Client: My target is a nucleoside deaminase from Pseudomonadota: MPGEPAHDLAWLRQAIQWAATARARGNRPFGAVIVSAEGLLLAEAYCNTSESGDCTGHAEINALRQLRTPAQLECLAQATLYASAEPCMMCAGAILCSGIRRVVYGVSNDRLRQLCGQRIDAFRSNMAAVELLALAPQPIACVGPLLADEALEPHAGYWGH

The starting minibinder is: QSAEEKEEAVEEFAEMQREFQRKAQAALANPGRSEEAREELIRMMEEFKRRSAEIFGGKHKDYDIYFKALMKQMN

A model of the two together, with the target as the first chain:
Amino acid sequence: MPGEPAHDLAWLRQAIQWAATARARGNRPFGAVIVSAEGLLLAEAYCNTSESGDCTGHAEINALRQLRTPAQLECLAQATLYASAEPCMMCAGAILCSGIRRVVYGVSNDRLRQLCGQRIDAFRSNMAAVELLALAPQPIACVGPLLADEALEPHAGYWGH
Amino acid sequence: QSAEEKEEAVEEFAEMQREFQRKAQAALANPGRSEEAREELIRMMEEFKRRSAEIFGGKHKDYDIYFKALMKQMN
Repeated sequence: MPGEPAHDLAWLRQAIQWAATARARGNRPFGAVIVSAEGLLLAEAYCNTSESGDCTGHAEINALRQLRTPAQLECLAQATLYASAEPCMMCAGAILCSGIRRVVYGVSNDRLRQLCGQRIDAFRSNMAAVELLALAPQPIACVGPLLADEALEPHAGYWGH
Repeated sequence: QSAEEKEEAVEEFAEMQREFQRKAQAALANPGRSEEAREELIRMMEEFKRRSAEIFGGKHKDYDIYFKALMKQMN
């Protein structure tokens, strides 16, 4: 079910701010926020792969891993995950497993790949997040790209271009 | 209400929730948790339910579930 556009933009900007935080800390510039249908802020995170040495430390994974209690998990059925960039194959799979039914993302992987010159291992899969999420037995809405230029700002100069 | 006002309302509400989360975390980390901290968290949660209804039109279900679990941890 589509959300209110102004609310989606506001939450997505929060994810983009976390992407800027990741950049400032020397990580890949990715951020994520998980919000319930009633606006409850369930989790927020940034990519920490460089800081942690954990190759799976993507923003979406880090956000999902914060949700550990039954009360938090019960809220996921009506939650939206906001990602500063299109989720990769790993993160789309985690979203599918989580029970989240709505994803909103900023900049597309195709747009980032053009910026990065195809030299970054993080974009090894060409499969779109919408294709991966369509494998879910119940529909998962995937909205994006949105605010693509804003979502790209934390990436300026990061990838060597 | 304009799109800009709706966006600002969400941003302000997010900051209120971050403050609540910090206070709740501090209260849970304190072995001698005070009744004053518990009472403040109850008041803030009631404010969140009102603000959530104004912004999102919700039924308070998420907050009732979450808050009940939090209060159990503090008892």

How does it sit?

Consultant: Its first helix lies along the target helix bearing Ala6, His7, Ala10 and Trp11. All three binder helices meet the target loop running from Glu38 to Leu41, and the third also reaches target Ala71 and Glu74. These structures are computer models, and every binding outcome is predicted from them, not measured.

Client: What does V10Q/Q21Y do to target engagement?

Consultant: Engagement is predicted to be far weaker. Binder Val10 nestles against target His7, Ala10 and Trp11. Gln10 keeps those neighbours and adds hydrogen bonds to His7, but binder Lys6 loses its salt bridge. Tyr21, like Gln21, bonds to the target's Leu41 backbone. A longer, polar residue may fit position 10 poorly, though the changes are not separated.

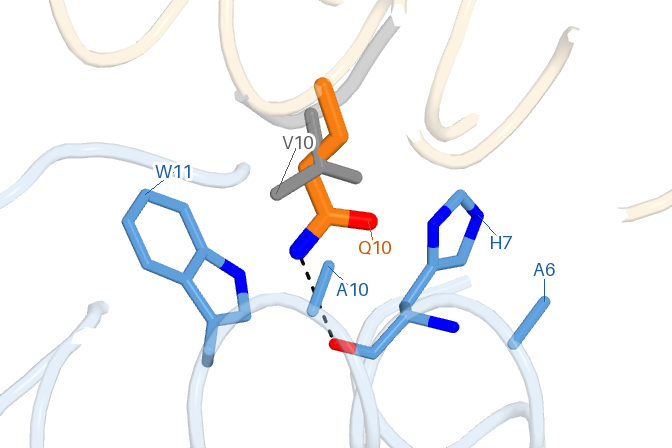
V10Q beside target His7, Ala10 and Trp11, with the old side chain gray, the new one orange and target residues blue. These views use one predicted model apiece and draw its polar contacts as dashes; some don't hold up in repeat predictions, and the text doesn't count them.

Client: Does F56L improve, impair or maintain binding?

Consultant: It is expected to impair binding severely. Binder Phe56 rests against target His7, Glu38 and Gly39. Leucine trades Glu38 for target Met1, and binder Lys59 and Tyr63 lose hydrogen bonds to the target loop. The broad ring probably fills space that leucine cannot.

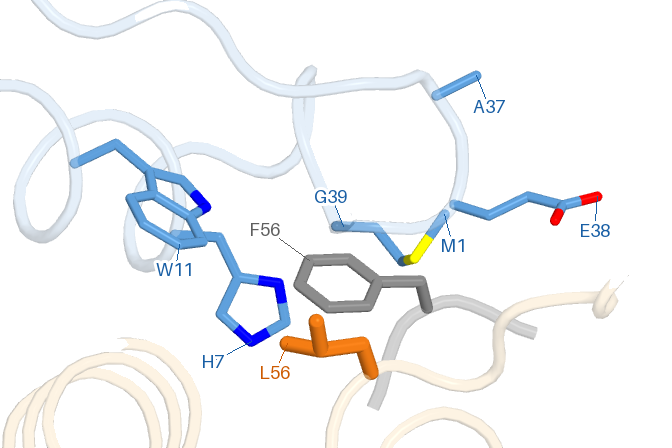
F56L among target Met1, His7, Glu38 and Gly39.

Client: Does F13Y/R18D outperform the parent?

Consultant: No, it is predicted to do far worse. In the parent, binder Phe13 covers target Gly39, while Arg18 bonds to target Gln14 and pairs with Glu44. The mutant cannot be placed reliably, so its contacts are unknown. Aspartate might repel Glu44, and tyrosine's hydroxyl might crowd the loop.

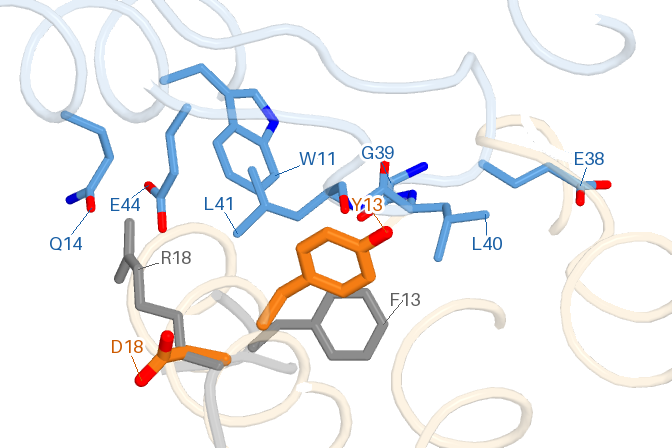
F13Y/R18D laid onto the parent's pose, near target Gln14, Gly39 and Glu44.

Client: How would H60Q/I65K affect engagement?

Consultant: Weaker engagement is predicted. Binder position 60 bonds to target Glu38 through its backbone, which glutamine preserves. Lys65 gains a salt bridge to target Glu74 but gives up isoleucine's packing against Ala71 and Glu74, apparently a poor exchange.

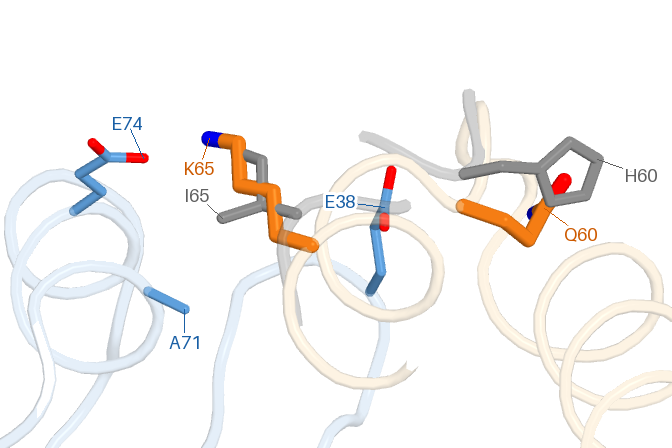
H60Q/I65K with target Glu38, Ala71 and Glu74.

Client: What is your estimate for A3E/E7I?

Consultant: It likely improves binding in the model. Binder Glu3 leans on target Ala6, which Ala3 only grazes. Ile7 gives up glutamate's salt bridge to target Arg13 but adds Leu9 to its contacts with Ala6 and Ala10. That nonpolar patch plausibly prefers isoleucine, although either change could contribute. This mutant becomes the parent.

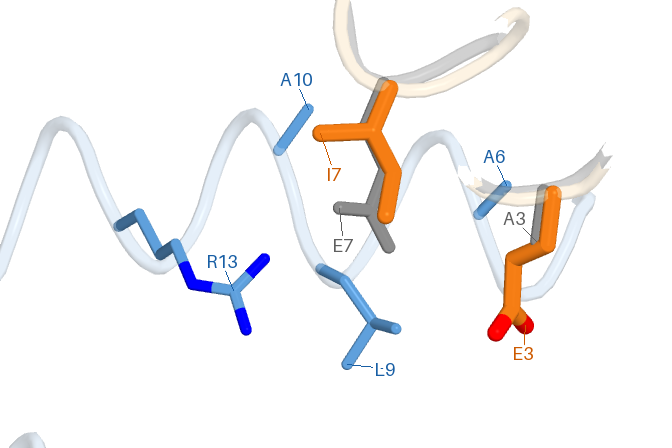
A3E/E7I beside target Ala6, Leu9, Ala10 and Arg13.

Client: Does Y63F beat this new parent?

Consultant: Yes, it is predicted to bind better. Binder Tyr63 hydrogen-bonds to the target backbone at Glu38 and Leu40. Phenylalanine loses those bonds, still touches both residues and adds Gly39. The hydroxyl's bonds may not repay the cost of removing it from water. Y63F joins the parent.

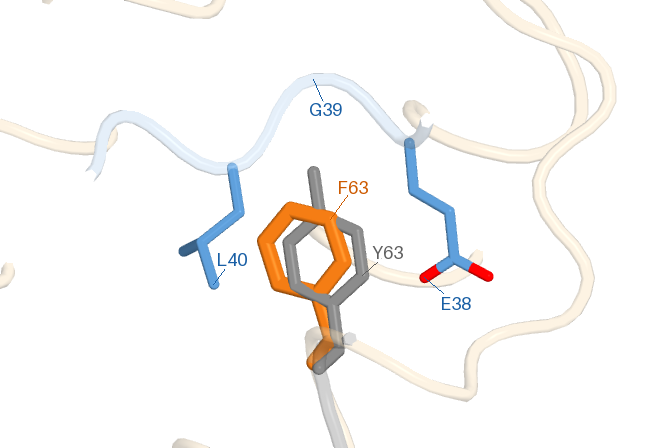
Y63F against target Glu38, Gly39 and Leu40.

Client: What follows from K6M?

Consultant: Probably no change in computed engagement. Binder Met6 exchanges lysine's salt bridge with target Glu4 for contact with His7, while binder Ile55 loses touch with that histidine. Gains and losses may cancel, and the parent keeps Lys6.

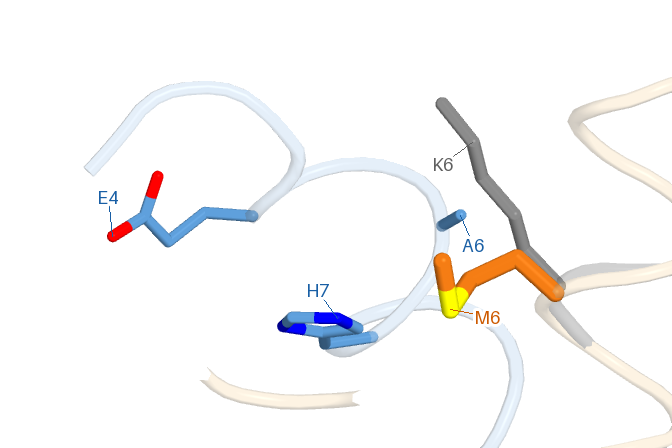
K6M near target Glu4, Ala6 and His7.

Client: Would F56Y/D62S help, hurt or preserve binding?

Consultant: It is expected to preserve it. Binder Tyr56 retains most of the ring's packing and hydrogen-bonds to target Trp11. Ser62 keeps aspartate's bond to target Ser36 and removes a negative charge near Glu38, but makes less contact, and binder Lys59 and His60 lose their backbone bonds to Glu38. The trade looks even, and neither change is kept.

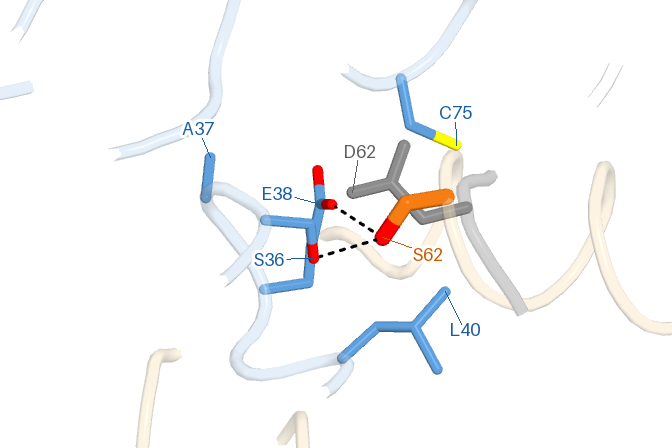
D62S beside target Ser36, Glu38, Leu40 and Cys75.

Client: Is F13L/D62S a better binder than the parent?

Consultant: No, it falls far behind in the prediction. Binder Leu13 loses phenylalanine's hold on target Gly39, and binder Gln17 loses its bond to that glycine. Ser62 still bonds to target Ser36 and Glu38. Since serine is tolerated in the previous mutant, suspicion falls on Leu13.

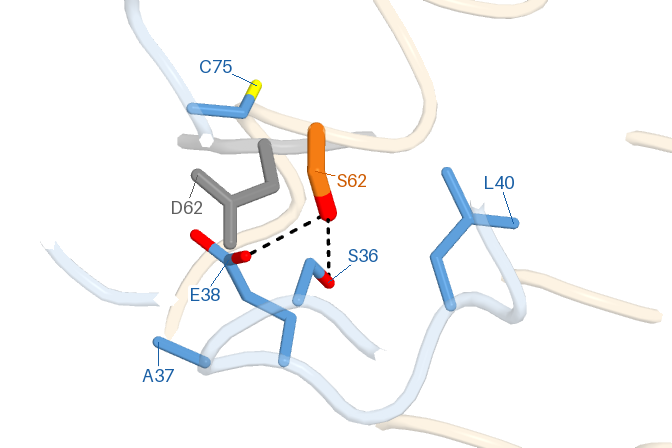
D62S with target Ser36, Glu38 and Cys75.

Client: What would Q1P/F56Y mean for engagement?

Consultant: Little or no change is predicted. Neither glutamine nor proline at the binder's tip makes lasting target contact. Tyr56 again bonds to target Trp11, while binder Lys59 loses its bond to target Glu38. Tyrosine seems an acceptable substitute, but the parent stays.

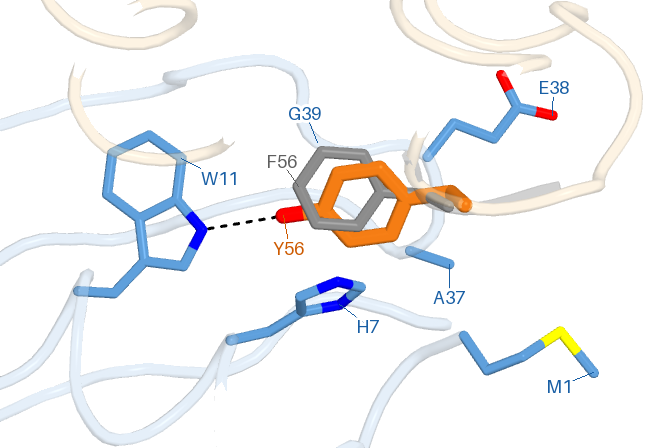
F56Y among target His7, Trp11, Glu38 and Gly39.

Client: Does H60R/I65H strengthen, weaken or maintain binding?

Consultant: It likely weakens modelled binding. Binder Arg60 keeps the backbone bond to target Glu38. His65 hydrogen-bonds to target Glu74 but loses isoleucine's packing there and on Ala71. As with lysine, a polar link seems not to replace nonpolar contact, though both mutants also alter position 60.

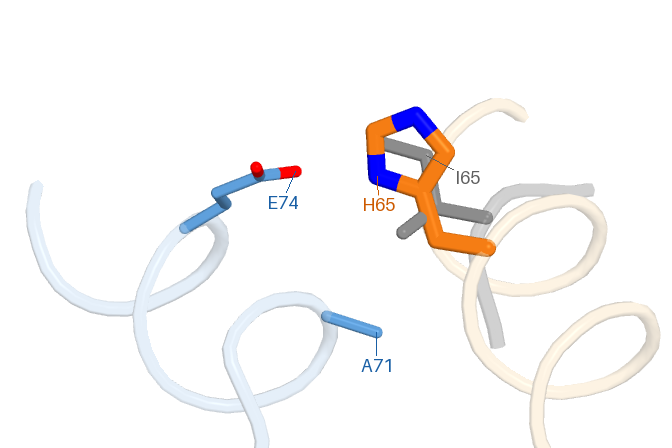
I65H beside target Ala71 and Glu74.

Client: Does R18Y/D62R outdo the parent?

Consultant: No, its predicted binding is much poorer. It removes binder Arg18, the partner of target Glu44, and puts a long arginine where Asp62 fits against target Ser36, Glu38, Leu40 and Cys75. Either could hurt, but with no dependable placement the cause stays uncertain.

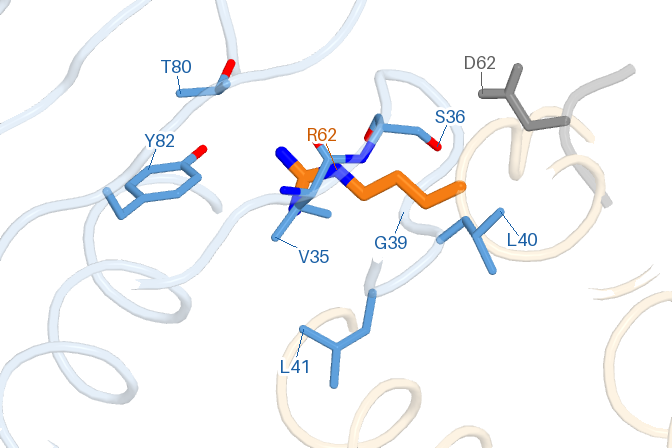
D62R laid onto the parent's pose, near target Ser36, Gly39 and Leu40.

Client: How does engagement respond to E11F?

Consultant: It is expected to stay about level. Binder Glu11 only brushes target Ala10, Arg13 and Gln14, whereas phenylalanine lies against them. The contacts do not explain why this brings no gain. The parent keeps Glu11.

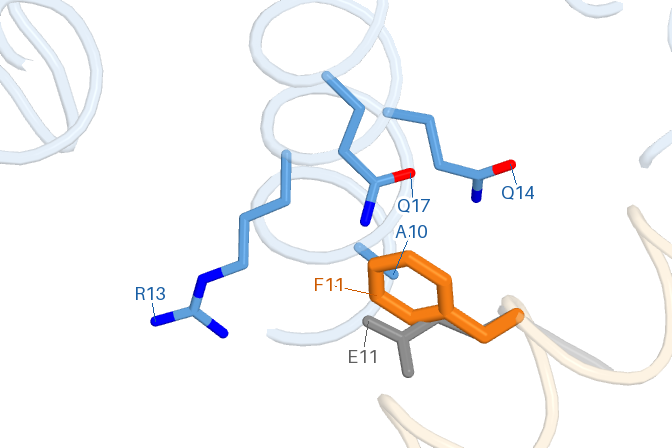
E11F next to target Ala10, Arg13 and Gln14.

Client: How do you judge F13W/F56L?

Consultant: It is predicted to impair binding greatly. Binder Trp13 reaches target Trp11 and bonds to the Gly39 backbone, but Leu56 abandons all of phenylalanine's partners and touches only target Met1. Binder Ser52 and Ile55 lose contacts too. F56L is damaging alone, so tryptophan's own effect is unclear.

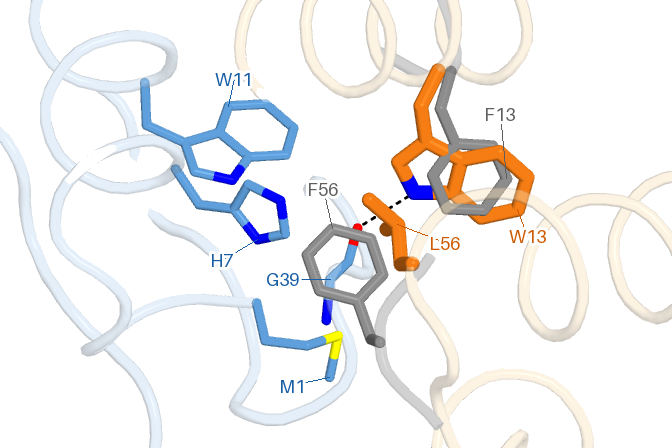
F13W/F56L near target Met1, His7, Trp11 and Gly39, with the parent laid onto the mutant's pose.

Client: Does K6L/I55H surpass the parent?

Consultant: No, it underperforms by a wide predicted margin. Binder Leu6 swaps the salt bridge to target Glu4 for contact with His7, much as the tolerated methionine does. His55 replaces isoleucine's packing on target His7 with a backbone hydrogen bond, and binder Ile7 and Val10 lose contacts along the target helix. His55 is the likelier cause, though it is not isolated.

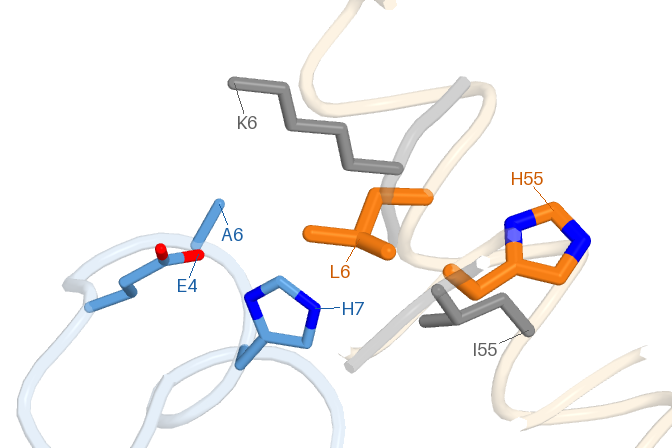
K6L/I55H with target Glu4, Ala6 and His7.

Client: What consequence does F13P have?

Consultant: Much weaker engagement is predicted. Proline loses the ring's contact with target Gly39, and binder Gln17 and Gln21 lose bonds to the target loop's backbone. Lacking an amide hydrogen, proline may also distort the first helix.

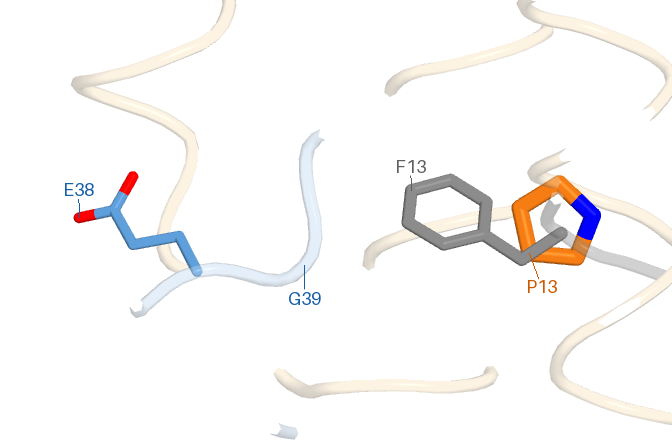
F13P beside target Glu38 and Gly39.

Client: Does F13L/F56Y improve, impair or maintain binding?

Consultant: It is expected to impair it sharply. Binder Leu13 hardly reaches target Gly39, while Tyr56 makes the same contacts as in the mutants that tolerate it. That again implicates Leu13. Glycine has no side chain, so a flat ring may cover it better than a branched one can.

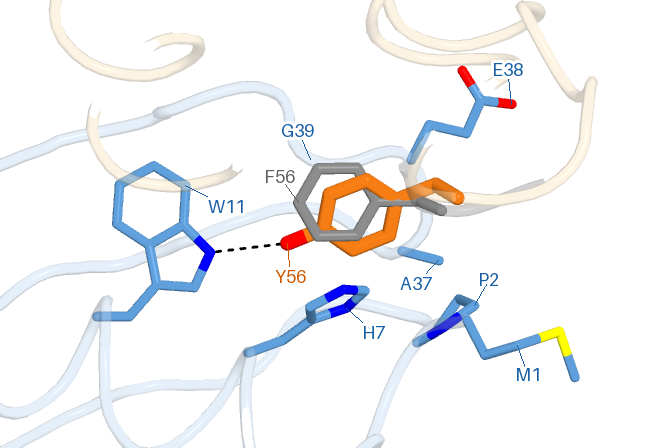
F56Y near target His7, Trp11, Glu38 and Gly39.

Client: Which design comes out best overall?

Consultant: The one carrying A3E/E7I/Y63F, predicted to bind far better than the start, with a confidently modelled interface: QSEEEKIEAVEEFAEMQREFQRKAQAALANPGRSEEAREELIRMMEEFKRRSAEIFGGKHKDFDIYFKALMKQMN

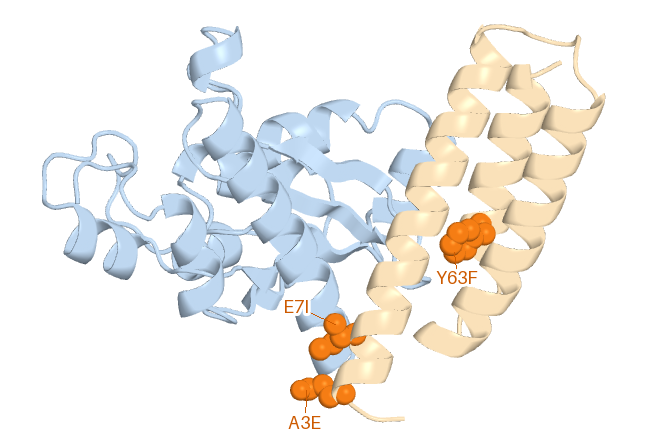
The final complex, with the target pale blue, the binder pale orange and the side chains changed by A3E/E7I/Y63F as orange spheres.

Client: So what does this target want from a binder?

Consultant: The predictions favor aromatic rings around target Gly39: phenylalanine at binder positions 13 and 63, and phenylalanine or tyrosine at 56. From paired changes, they also suggest nonpolar side chains at binder positions 7, 10, 55 and 65, and Arg18 opposite target Glu44. Binder Gln17, Gln21 and the backbone from 59 to 62 hydrogen-bond to the target loop, and a small polar residue appears to suit position 62.

They argue against leucine or proline at 13, leucine at 56, and exchanging close nonpolar packing for a polar bond.